A single aspartate, set on a target helix with a second aspartate close by, gives this site its character: a patch of negative charge beside greasy and aromatic surface. The target was a RelE/ParE family toxin of a type II toxin-antitoxin system, from Actinomycetes, and the chain shown may be only one domain of it. The binder was a nanobody. Numbering is sequential along each chain as shown.

Target sequence: MADVRFDSEPYVVYTELEKRVSSDLLAGIDDALDLLEEDPGDARVRRRSFRDGLWGIPVRDRIDDWLIVWEFHDTMPDAVVIRYLGTDPFA

Starting nanobody sequence: QVQLVESGGGLVQPGGSLRLSCAASGIILSRATVGWYRQAPGKQRELVARSLPDGDTYYADSVKGRFTISRDNDKSTVYLQMNSLKPEDTAVYYCNITSFDVPTLPRHRSWGQGTQVTVSS

The aspartates are Asp34 and Asp30 of the target. In the starting model, Arg107 and Arg109 of the binder's third loop (CDR3) formed salt bridges with both. Arg107 also paired backbone to backbone with target Val4, and binder Leu105 did the same with target Phe6. Phe100 of CDR3 lay against target Phe6, Tyr11 and Tyr14. The first two loops, CDR1 and CDR2, covered target Glu18, Lys19, Arg20 and Val21. All structures and outcomes here were computed, with each mutant judged on the modelled interface, and nothing was measured. Each mutant was compared with the current lead, which at first was the starting design.

## Mutant 1: Arg50Asn

It was through Arg50Asn, in CDR2, that the binder was modified, and its predicted affinity for the target fell sharply. In the current lead, Arg50 made only slight contact with target Glu18, Arg20 and Leu26. With Asn50 the model no longer placed the binder with confidence, so no new contacts could be read. Asparagine is shorter and uncharged, and the likely loss was a long, positive side chain near Glu18. The mutation was dropped.

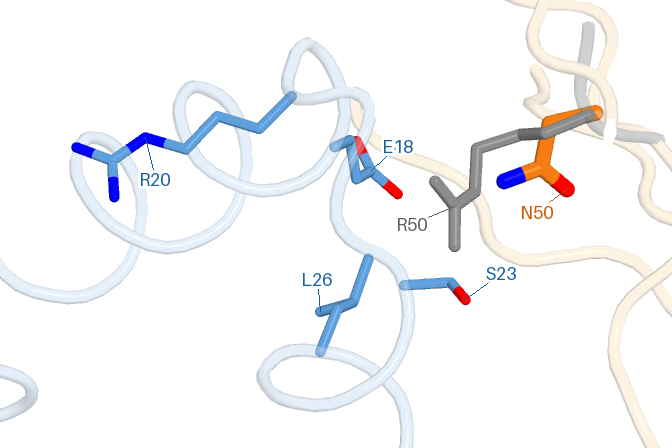
Arg50Asn laid onto the earlier design's pose, near target Glu18, Arg20, Ser23 and Leu26; the old side chain is gray, the new one orange and the target's residues blue. Each close-up shows one of several predicted models, with close polar atoms joined by dashes; the text follows the consensus of the predictions, so the two can differ.

## Mutant 2: Tyr58Leu

Quick pass on Tyr58Leu, also in CDR2: it was predicted to help binding, by a clear margin. Tyr58 had hydrogen-bonded to the backbone of target Lys19 and rested on Lys19, Arg20 and Val21. Leu58 kept only the contacts with Lys19 and Val21. On contacts alone this looked like a loss, so they do not explain the gain. One possible inference is that a compact, greasy side chain suited Val21 and the carbon chain of Lys19. Leu58 was carried forward in the new current lead.

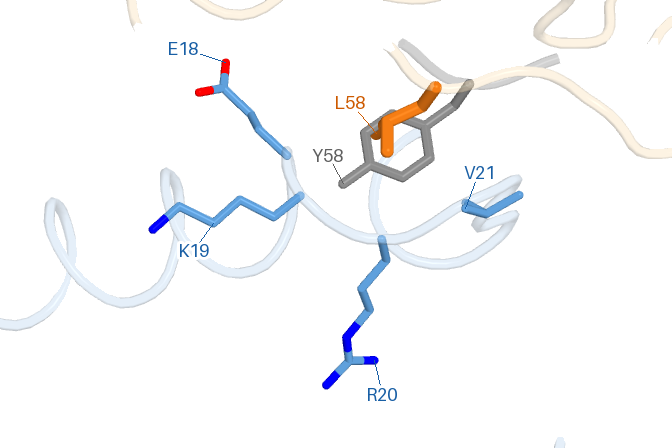
Tyr58Leu beside target Glu18, Lys19, Arg20 and Val21.

## Mutant 3: Arg109Asn

Binding was evaluated for Arg109Asn, in CDR3, which hurt it badly in the prediction. Arg109 had formed salt bridges with target Asp30 and Asp34 and lain against Asp30. The Asn109 mutant gave no reliable placement on the target. Asparagine is polar but carries no charge, so it could not replace those salt bridges, which probably accounts for much of the drop. Arg109 stayed.

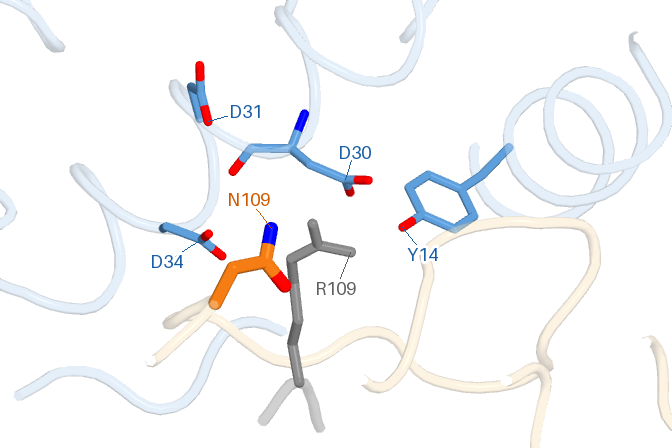
Arg109Asn laid onto the earlier design's pose, near target Tyr14, Asp30, Asp31 and Asp34.

## Mutant 4: Arg107Glu

There was reason to expect that Arg107Glu, in CDR3, made binding to the target much weaker. Arg107 had done several jobs at once: salt bridges with target Asp30 and Asp34, packing against Phe6 and Leu33, and backbone pairing with Val4. With Glu107 the predicted pose was too uncertain to read. Glutamate reversed the charge, and repulsion from the two aspartates is the simplest inference. The current lead kept Arg107.

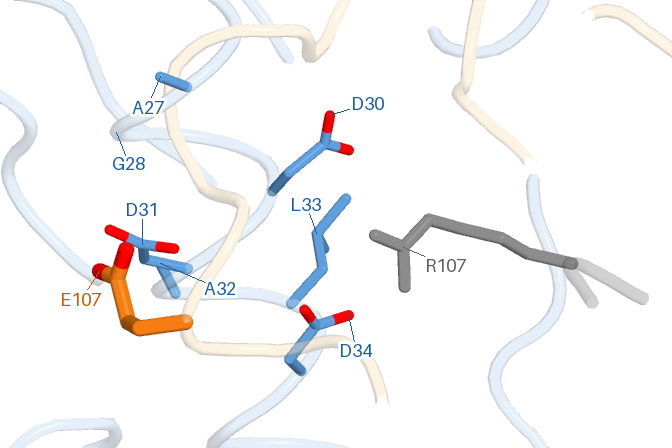
Arg107Glu laid onto the earlier design's pose, with target Asp30, Asp31, Leu33 and Asp34 among the residues drawn.

## Mutant 5: Thr98Leu

Incorporating Thr98Leu, in CDR3, was predicted to reduce affinity by a large amount. Thr98 had rested against target Tyr14, and Leu98 did too. The listed contact was therefore unchanged and does not explain the result. Leucine is larger than threonine and has no hydroxyl, so either difference might have mattered. The mutation was set aside.

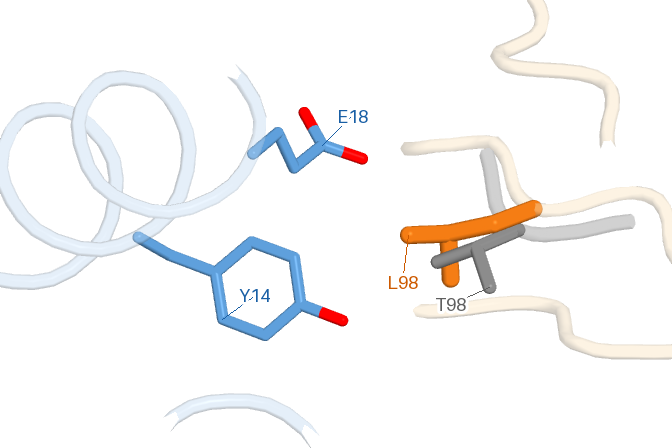
Thr98Leu beside target Tyr14 and Glu18.

## Mutant 6: Leu105Ala

It was through Leu105Ala, in CDR3, that the binder was modified, and its computed affinity for the target dropped steeply. Leu105 had packed against target Phe6 and Tyr11 while pairing with Phe6 through the backbone. Ala105 lost all of that and only grazed Val4 and Arg5. Nearby, Pro103 moved onto Tyr11, Pro106 met Asp3, and Thr104 now reached Arg5 through its backbone instead of its side chain. These gains evidently did not compensate. Alanine was probably too small to fill the leucine's place, and Leu105 was retained.

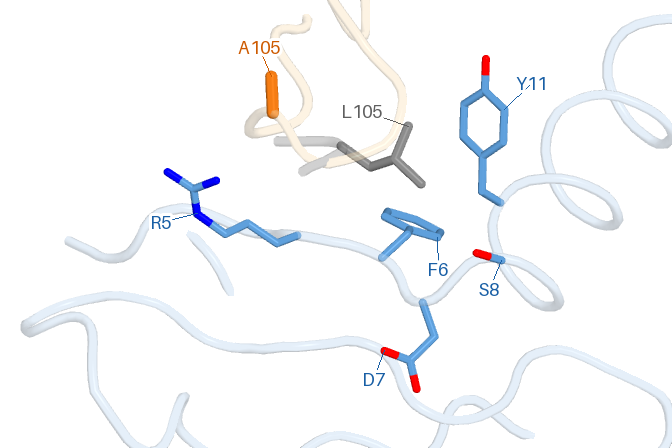
Leu105Ala beside target Arg5, Phe6, Asp7, Ser8 and Tyr11.

## Mutant 7: Leu105Trp

Quick pass on Leu105Trp: it was predicted to hurt binding, and severely. The contacts at stake were again the backbone pairing with target Phe6 and the packing on Phe6 and Tyr11. Trp105 left the model without a dependable pose. Tryptophan is greasy but much bulkier than leucine, which suggests limited room here. The current lead was unchanged.

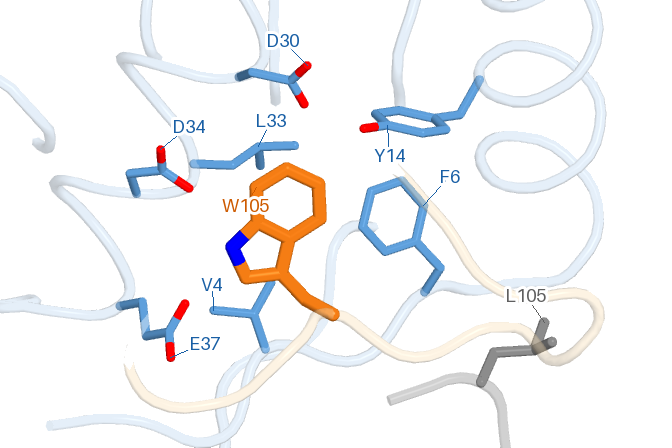
Leu105Trp laid onto the earlier design's pose, with target Val4, Phe6, Tyr14 and Leu33 among the residues drawn.

## Mutant 8: Arg50Ile

Binding was evaluated for Arg50Ile, which, according to the model, hurt it greatly. In the current lead, now carrying Leu58, the side chain of Arg50 hydrogen-bonded to the backbone of target Glu18. The Ile50 mutant could not be placed confidently. An isoleucine side chain can neither form hydrogen bonds nor carry charge, so it had no means of replacing that contact. Together with Arg50Asn, this pointed to a real need for arginine at the position. Arg50 remained.

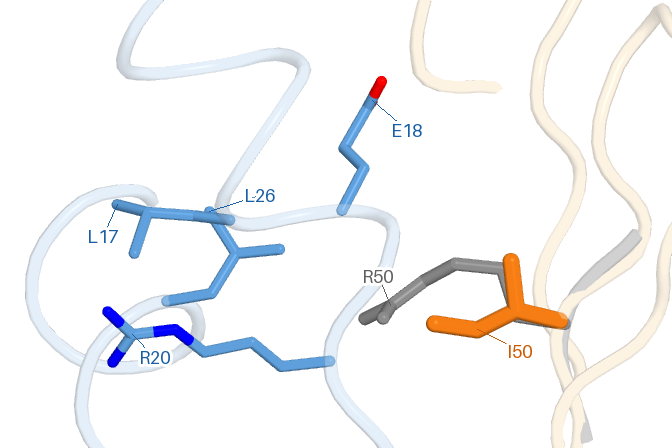
Arg50Ile laid onto the earlier design's pose, near target Leu17, Glu18, Arg20 and Leu26.

## Mutant 9: Leu105Asp

There was reason to expect that Leu105Asp made binding to the target weaker, a plain loss in the prediction. Asp105 gave up the backbone pairing with target Phe6 and the packing on Phe6 and Tyr11, keeping only a faint touch on Arg5. Thr104 again switched to a backbone hydrogen bond with Arg5, and Pro106 gained contact with Asp3. A charged side chain was a poor match for the greasy face of Phe6, though its attraction to Arg5 may have softened the loss. The mutation was not kept.

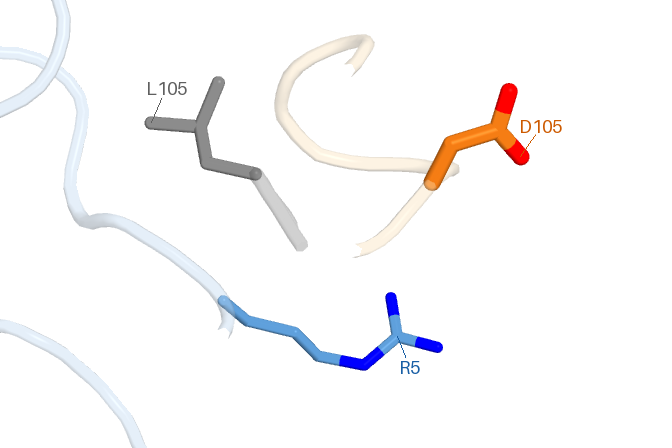
Leu105Asp, with the old binder laid onto the new pose, beside target Arg5.

## Mutant 10: Leu105Pro

Incorporating Leu105Pro was predicted to reduce affinity, again by a large amount. Pro105 stayed near target Val4, Arg5, Phe6 and Tyr11 but touched each only lightly, and the backbone pairing with Phe6 was gone. Arg107 gained contact with Tyr14. Proline's ring restricts the backbone and limits its hydrogen bonding, which probably made it unsuitable where two backbones had paired. Leucine stayed at 105.

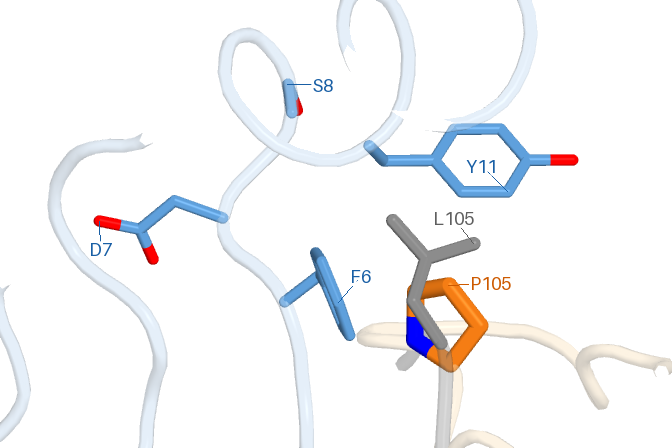
Leu105Pro beside target Phe6, Asp7, Ser8 and Tyr11.

## Mutant 11: Thr104Met

It was through Thr104Met, in CDR3, that the binder was modified, and its predicted affinity for the target fell, plainly though not drastically. The side chain of Thr104 had hydrogen-bonded to target Arg5. Met104 lay against Arg5 and Met76 instead, trading a polar contact for a greasy one. The likely inference is that packing did not make up for the lost hydrogen bond beside a charged arginine. Thr104 was kept.

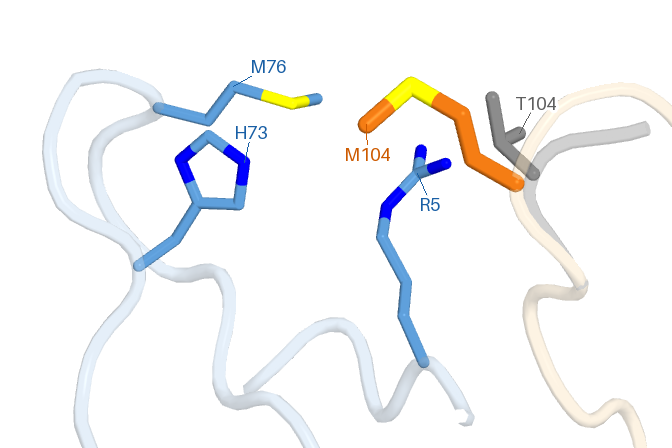
Thr104Met beside target Arg5, His73 and Met76.

## Mutant 12: Arg107Phe

Quick pass on Arg107Phe: it was predicted to hurt binding heavily. This comparison was informative because much of the interface at 107 survived. Phe107 kept the backbone pairing with target Val4 and the packing on Phe6 and Leu33, and it added contacts with Val4 and Tyr14. What disappeared were the salt bridges with Asp30 and Asp34. The positive charge therefore appeared to matter more than extra greasy contact. Arg107 stayed in the current lead.

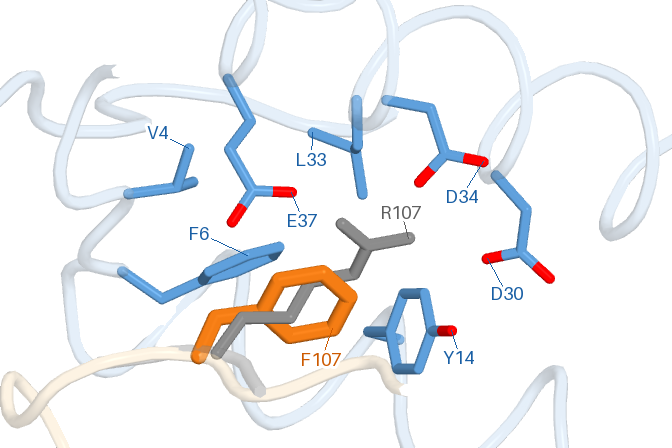
Arg107Phe beside target residues including Val4, Phe6, Tyr14, Asp30, Leu33 and Asp34.

## Mutant 13: Leu58Trp

Binding was evaluated for Leu58Trp, made at the CDR2 position changed earlier, and the model had it hurting binding badly. Leu58 had rested on target Lys19 and Val21. Trp58 kept Val21 and gained a side-chain hydrogen bond to its backbone, but lost Lys19. Since both side chains are largely greasy, bulk is the likelier problem. Leu58 was retained.

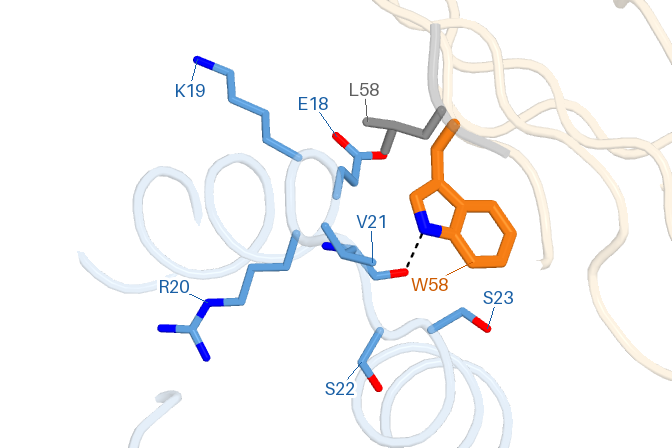
Leu58Trp beside target residues including Glu18, Lys19, Arg20 and Val21.

## Mutant 14: Leu52His

There was reason to expect that Leu52His, in CDR2, made binding to the target neither stronger nor weaker. Leu52 had packed on target Glu18 and Lys19. His52 did the same and added a hydrogen bond to Glu18. Around it, Arg50 packed on Glu18, Asp54 formed a salt bridge with Lys19, and Asp56 touched Lys19. The contacts do not explain why so many additions brought no predicted gain. The current lead kept Leu52.

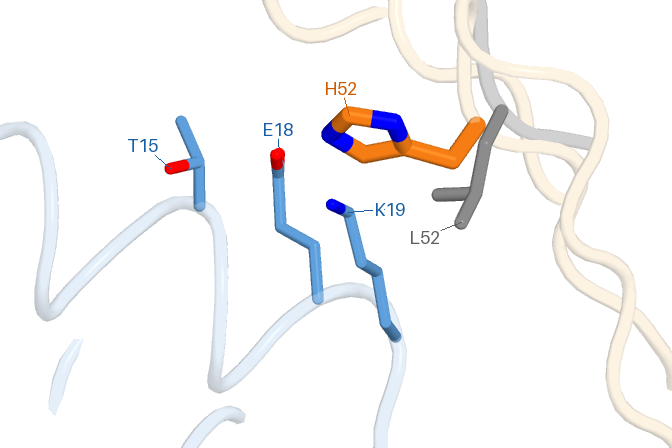
Leu52His beside target Thr15, Glu18 and Lys19.

## Mutant 15: Phe100Tyr

Incorporating Phe100Tyr, in CDR3, was predicted to reduce affinity by a wide margin. Phe100 had packed on target Phe6, Tyr11 and Tyr14. Tyr100 left Phe6, met Thr15 and Glu18, and hydrogen-bonded to Glu18. The rest of the loop shifted too: Leu105 lost its backbone pairing and packing with Phe6, while Arg107 gained a hydrogen bond to Tyr14. Adding a polar hydroxyl probably favored Glu18 at the expense of the greasy contact with Phe6. Phe100 remained.

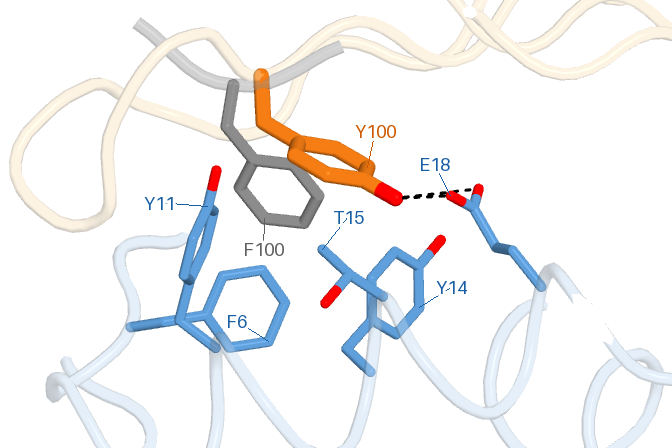
Phe100Tyr beside target Phe6, Tyr11, Tyr14, Thr15 and Glu18.

## Mutant 16: Leu105Gln

It was through Leu105Gln that the binder was modified, and its modelled affinity for the target fell a long way. Gln105 lost the packing on target Phe6 and Tyr11 and the backbone pairing with Phe6, leaving a marginal contact with Arg5. Thr104 lost its hydrogen bond to Arg5, and Pro106 gained contact with Asp3. Glutamine is not much different from leucine in size, so its polarity is the likelier fault. Leu105 stayed once more.

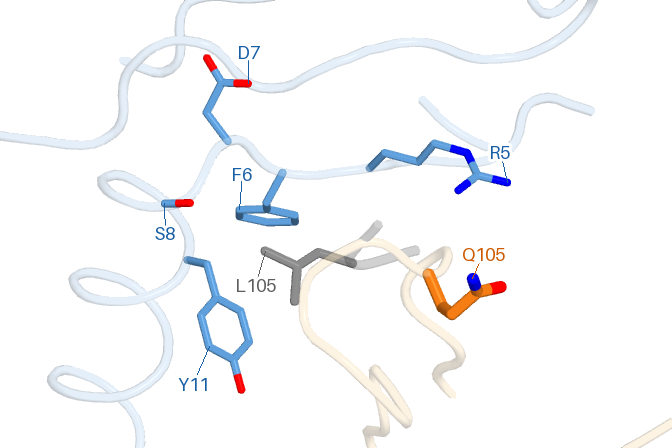
Leu105Gln beside target Arg5, Phe6, Asp7, Ser8 and Tyr11.

## Mutant 17: Pro106Trp

Quick pass on Pro106Trp, in CDR3: it was predicted to help binding, by a clear margin. Pro106 had touched only target Arg5. Trp106 spread over Asp3, Val4, Arg5, Met76 and Ala79. Thr104 now hydrogen-bonded to Arg5 through its backbone instead of its side chain. A broad aromatic side chain probably covered surface that proline had left open. Trp106 joined Leu58 in the new current lead.

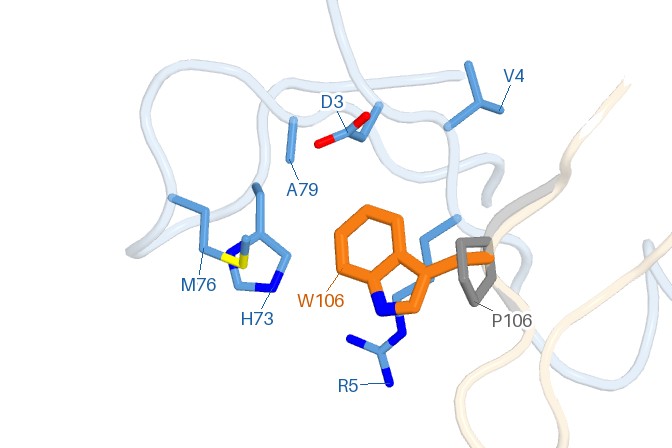
Pro106Trp beside target Asp3, Val4, Arg5, His73, Met76 and Ala79.

## Mutant 18: Thr98Val

Binding was evaluated for Thr98Val, which neither helped nor hurt it in the prediction. Val98 rested on target Tyr14, just as Thr98 had. Valine is close to threonine in size but lacks the hydroxyl, so that group seemed dispensable. By inference, the larger size of leucine was the likelier reason for the earlier loss at this position. The current lead kept Thr98.

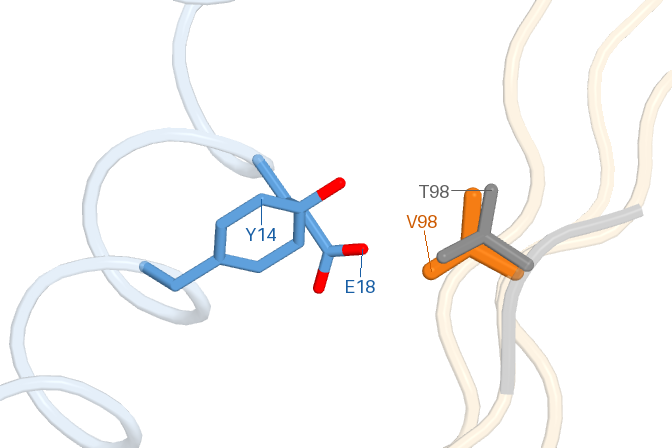
Thr98Val beside target Tyr14 and Glu18.

## Mutant 19: Trp106Tyr

There was reason to expect that Trp106Tyr made binding to the target neither stronger nor weaker. Tyr106 held on to target Asp3 and Arg5 but lost the contacts with Val4, Met76 and Ala79. Both side chains are aromatic, and that shared character may have mattered more than the number of residues touched. Trp106 stayed in place.

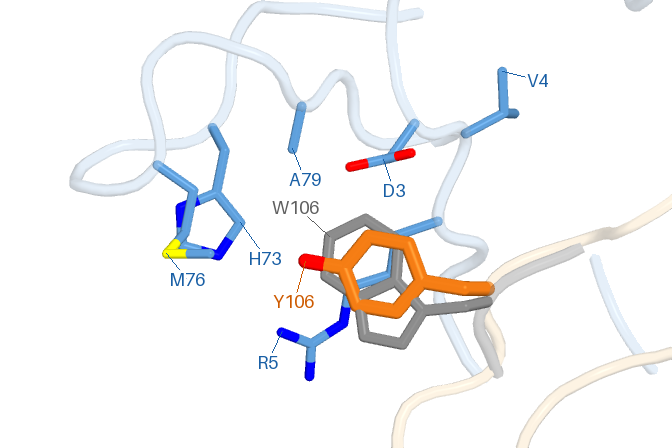
Trp106Tyr beside target Asp3, Val4, Arg5, His73, Met76 and Ala79.

## The final design

The best design overall was the one carrying Tyr58Leu and Pro106Trp. It was predicted to bind far better than the starting nanobody, and its modelled interface was confident.

Final nanobody sequence: QVQLVESGGGLVQPGGSLRLSCAASGIILSRATVGWYRQAPGKQRELVARSLPDGDTLYADSVKGRFTISRDNDKSTVYLQMNSLKPEDTAVYYCNITSFDVPTLWRHRSWGQGTQVTVSS

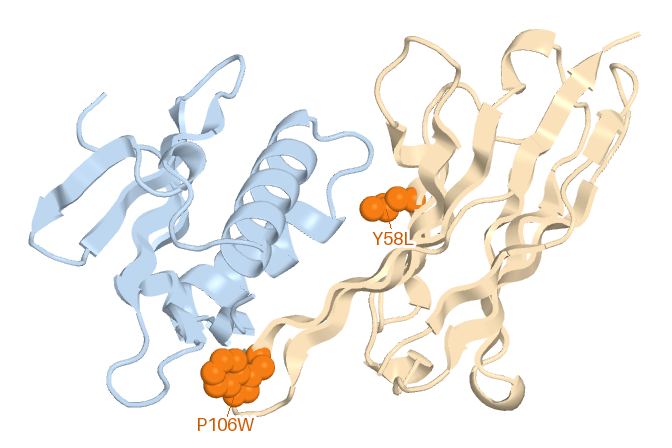
The whole final complex, with the target in pale blue, the binder in pale orange, and the side chains that differ from the start, Leu58 and Trp106, as orange spheres.

## What this target wanted from a binder

The predictions favored positive charge facing target Asp30 and Asp34. Arg107 and Arg109 supplied it, and every replacement tried there was costly. At 107, neither a negative side chain nor a greasy aromatic one would do, even when the aromatic kept the backbone pairing with Val4.

Beside that charge, the target's Phe6 and Tyr11 favored a medium-sized, greasy side chain at binder position 105. Leucine outdid smaller, bulkier, polar, charged and ring-constrained substitutes. Phe100 likewise did better than tyrosine, whose added hydroxyl went with a shift away from Phe6. Near Tyr14, position 98 accepted threonine or valine but not the larger leucine.

Around Glu18 and Lys19, the predictions favored arginine at 50 and a compact, greasy leucine at 58, where tyrosine was weaker and tryptophan much weaker. Position 52 tolerated either leucine or histidine. Near Arg5, threonine at 104 was preferred to methionine, though that was tested only before Trp106 arrived. At 106 an aromatic side chain was favored over proline, with tryptophan and tyrosine about equal.

The things to avoid were losing or reversing the positive charges, putting polar groups against Phe6, and forcing bulk into positions 58, 98 or 105. More contacts did not reliably mean a better prediction: Leu58 gained with fewer, and His52 gained nothing with more. Whether any of these nanobodies binds the real toxin remains unknown.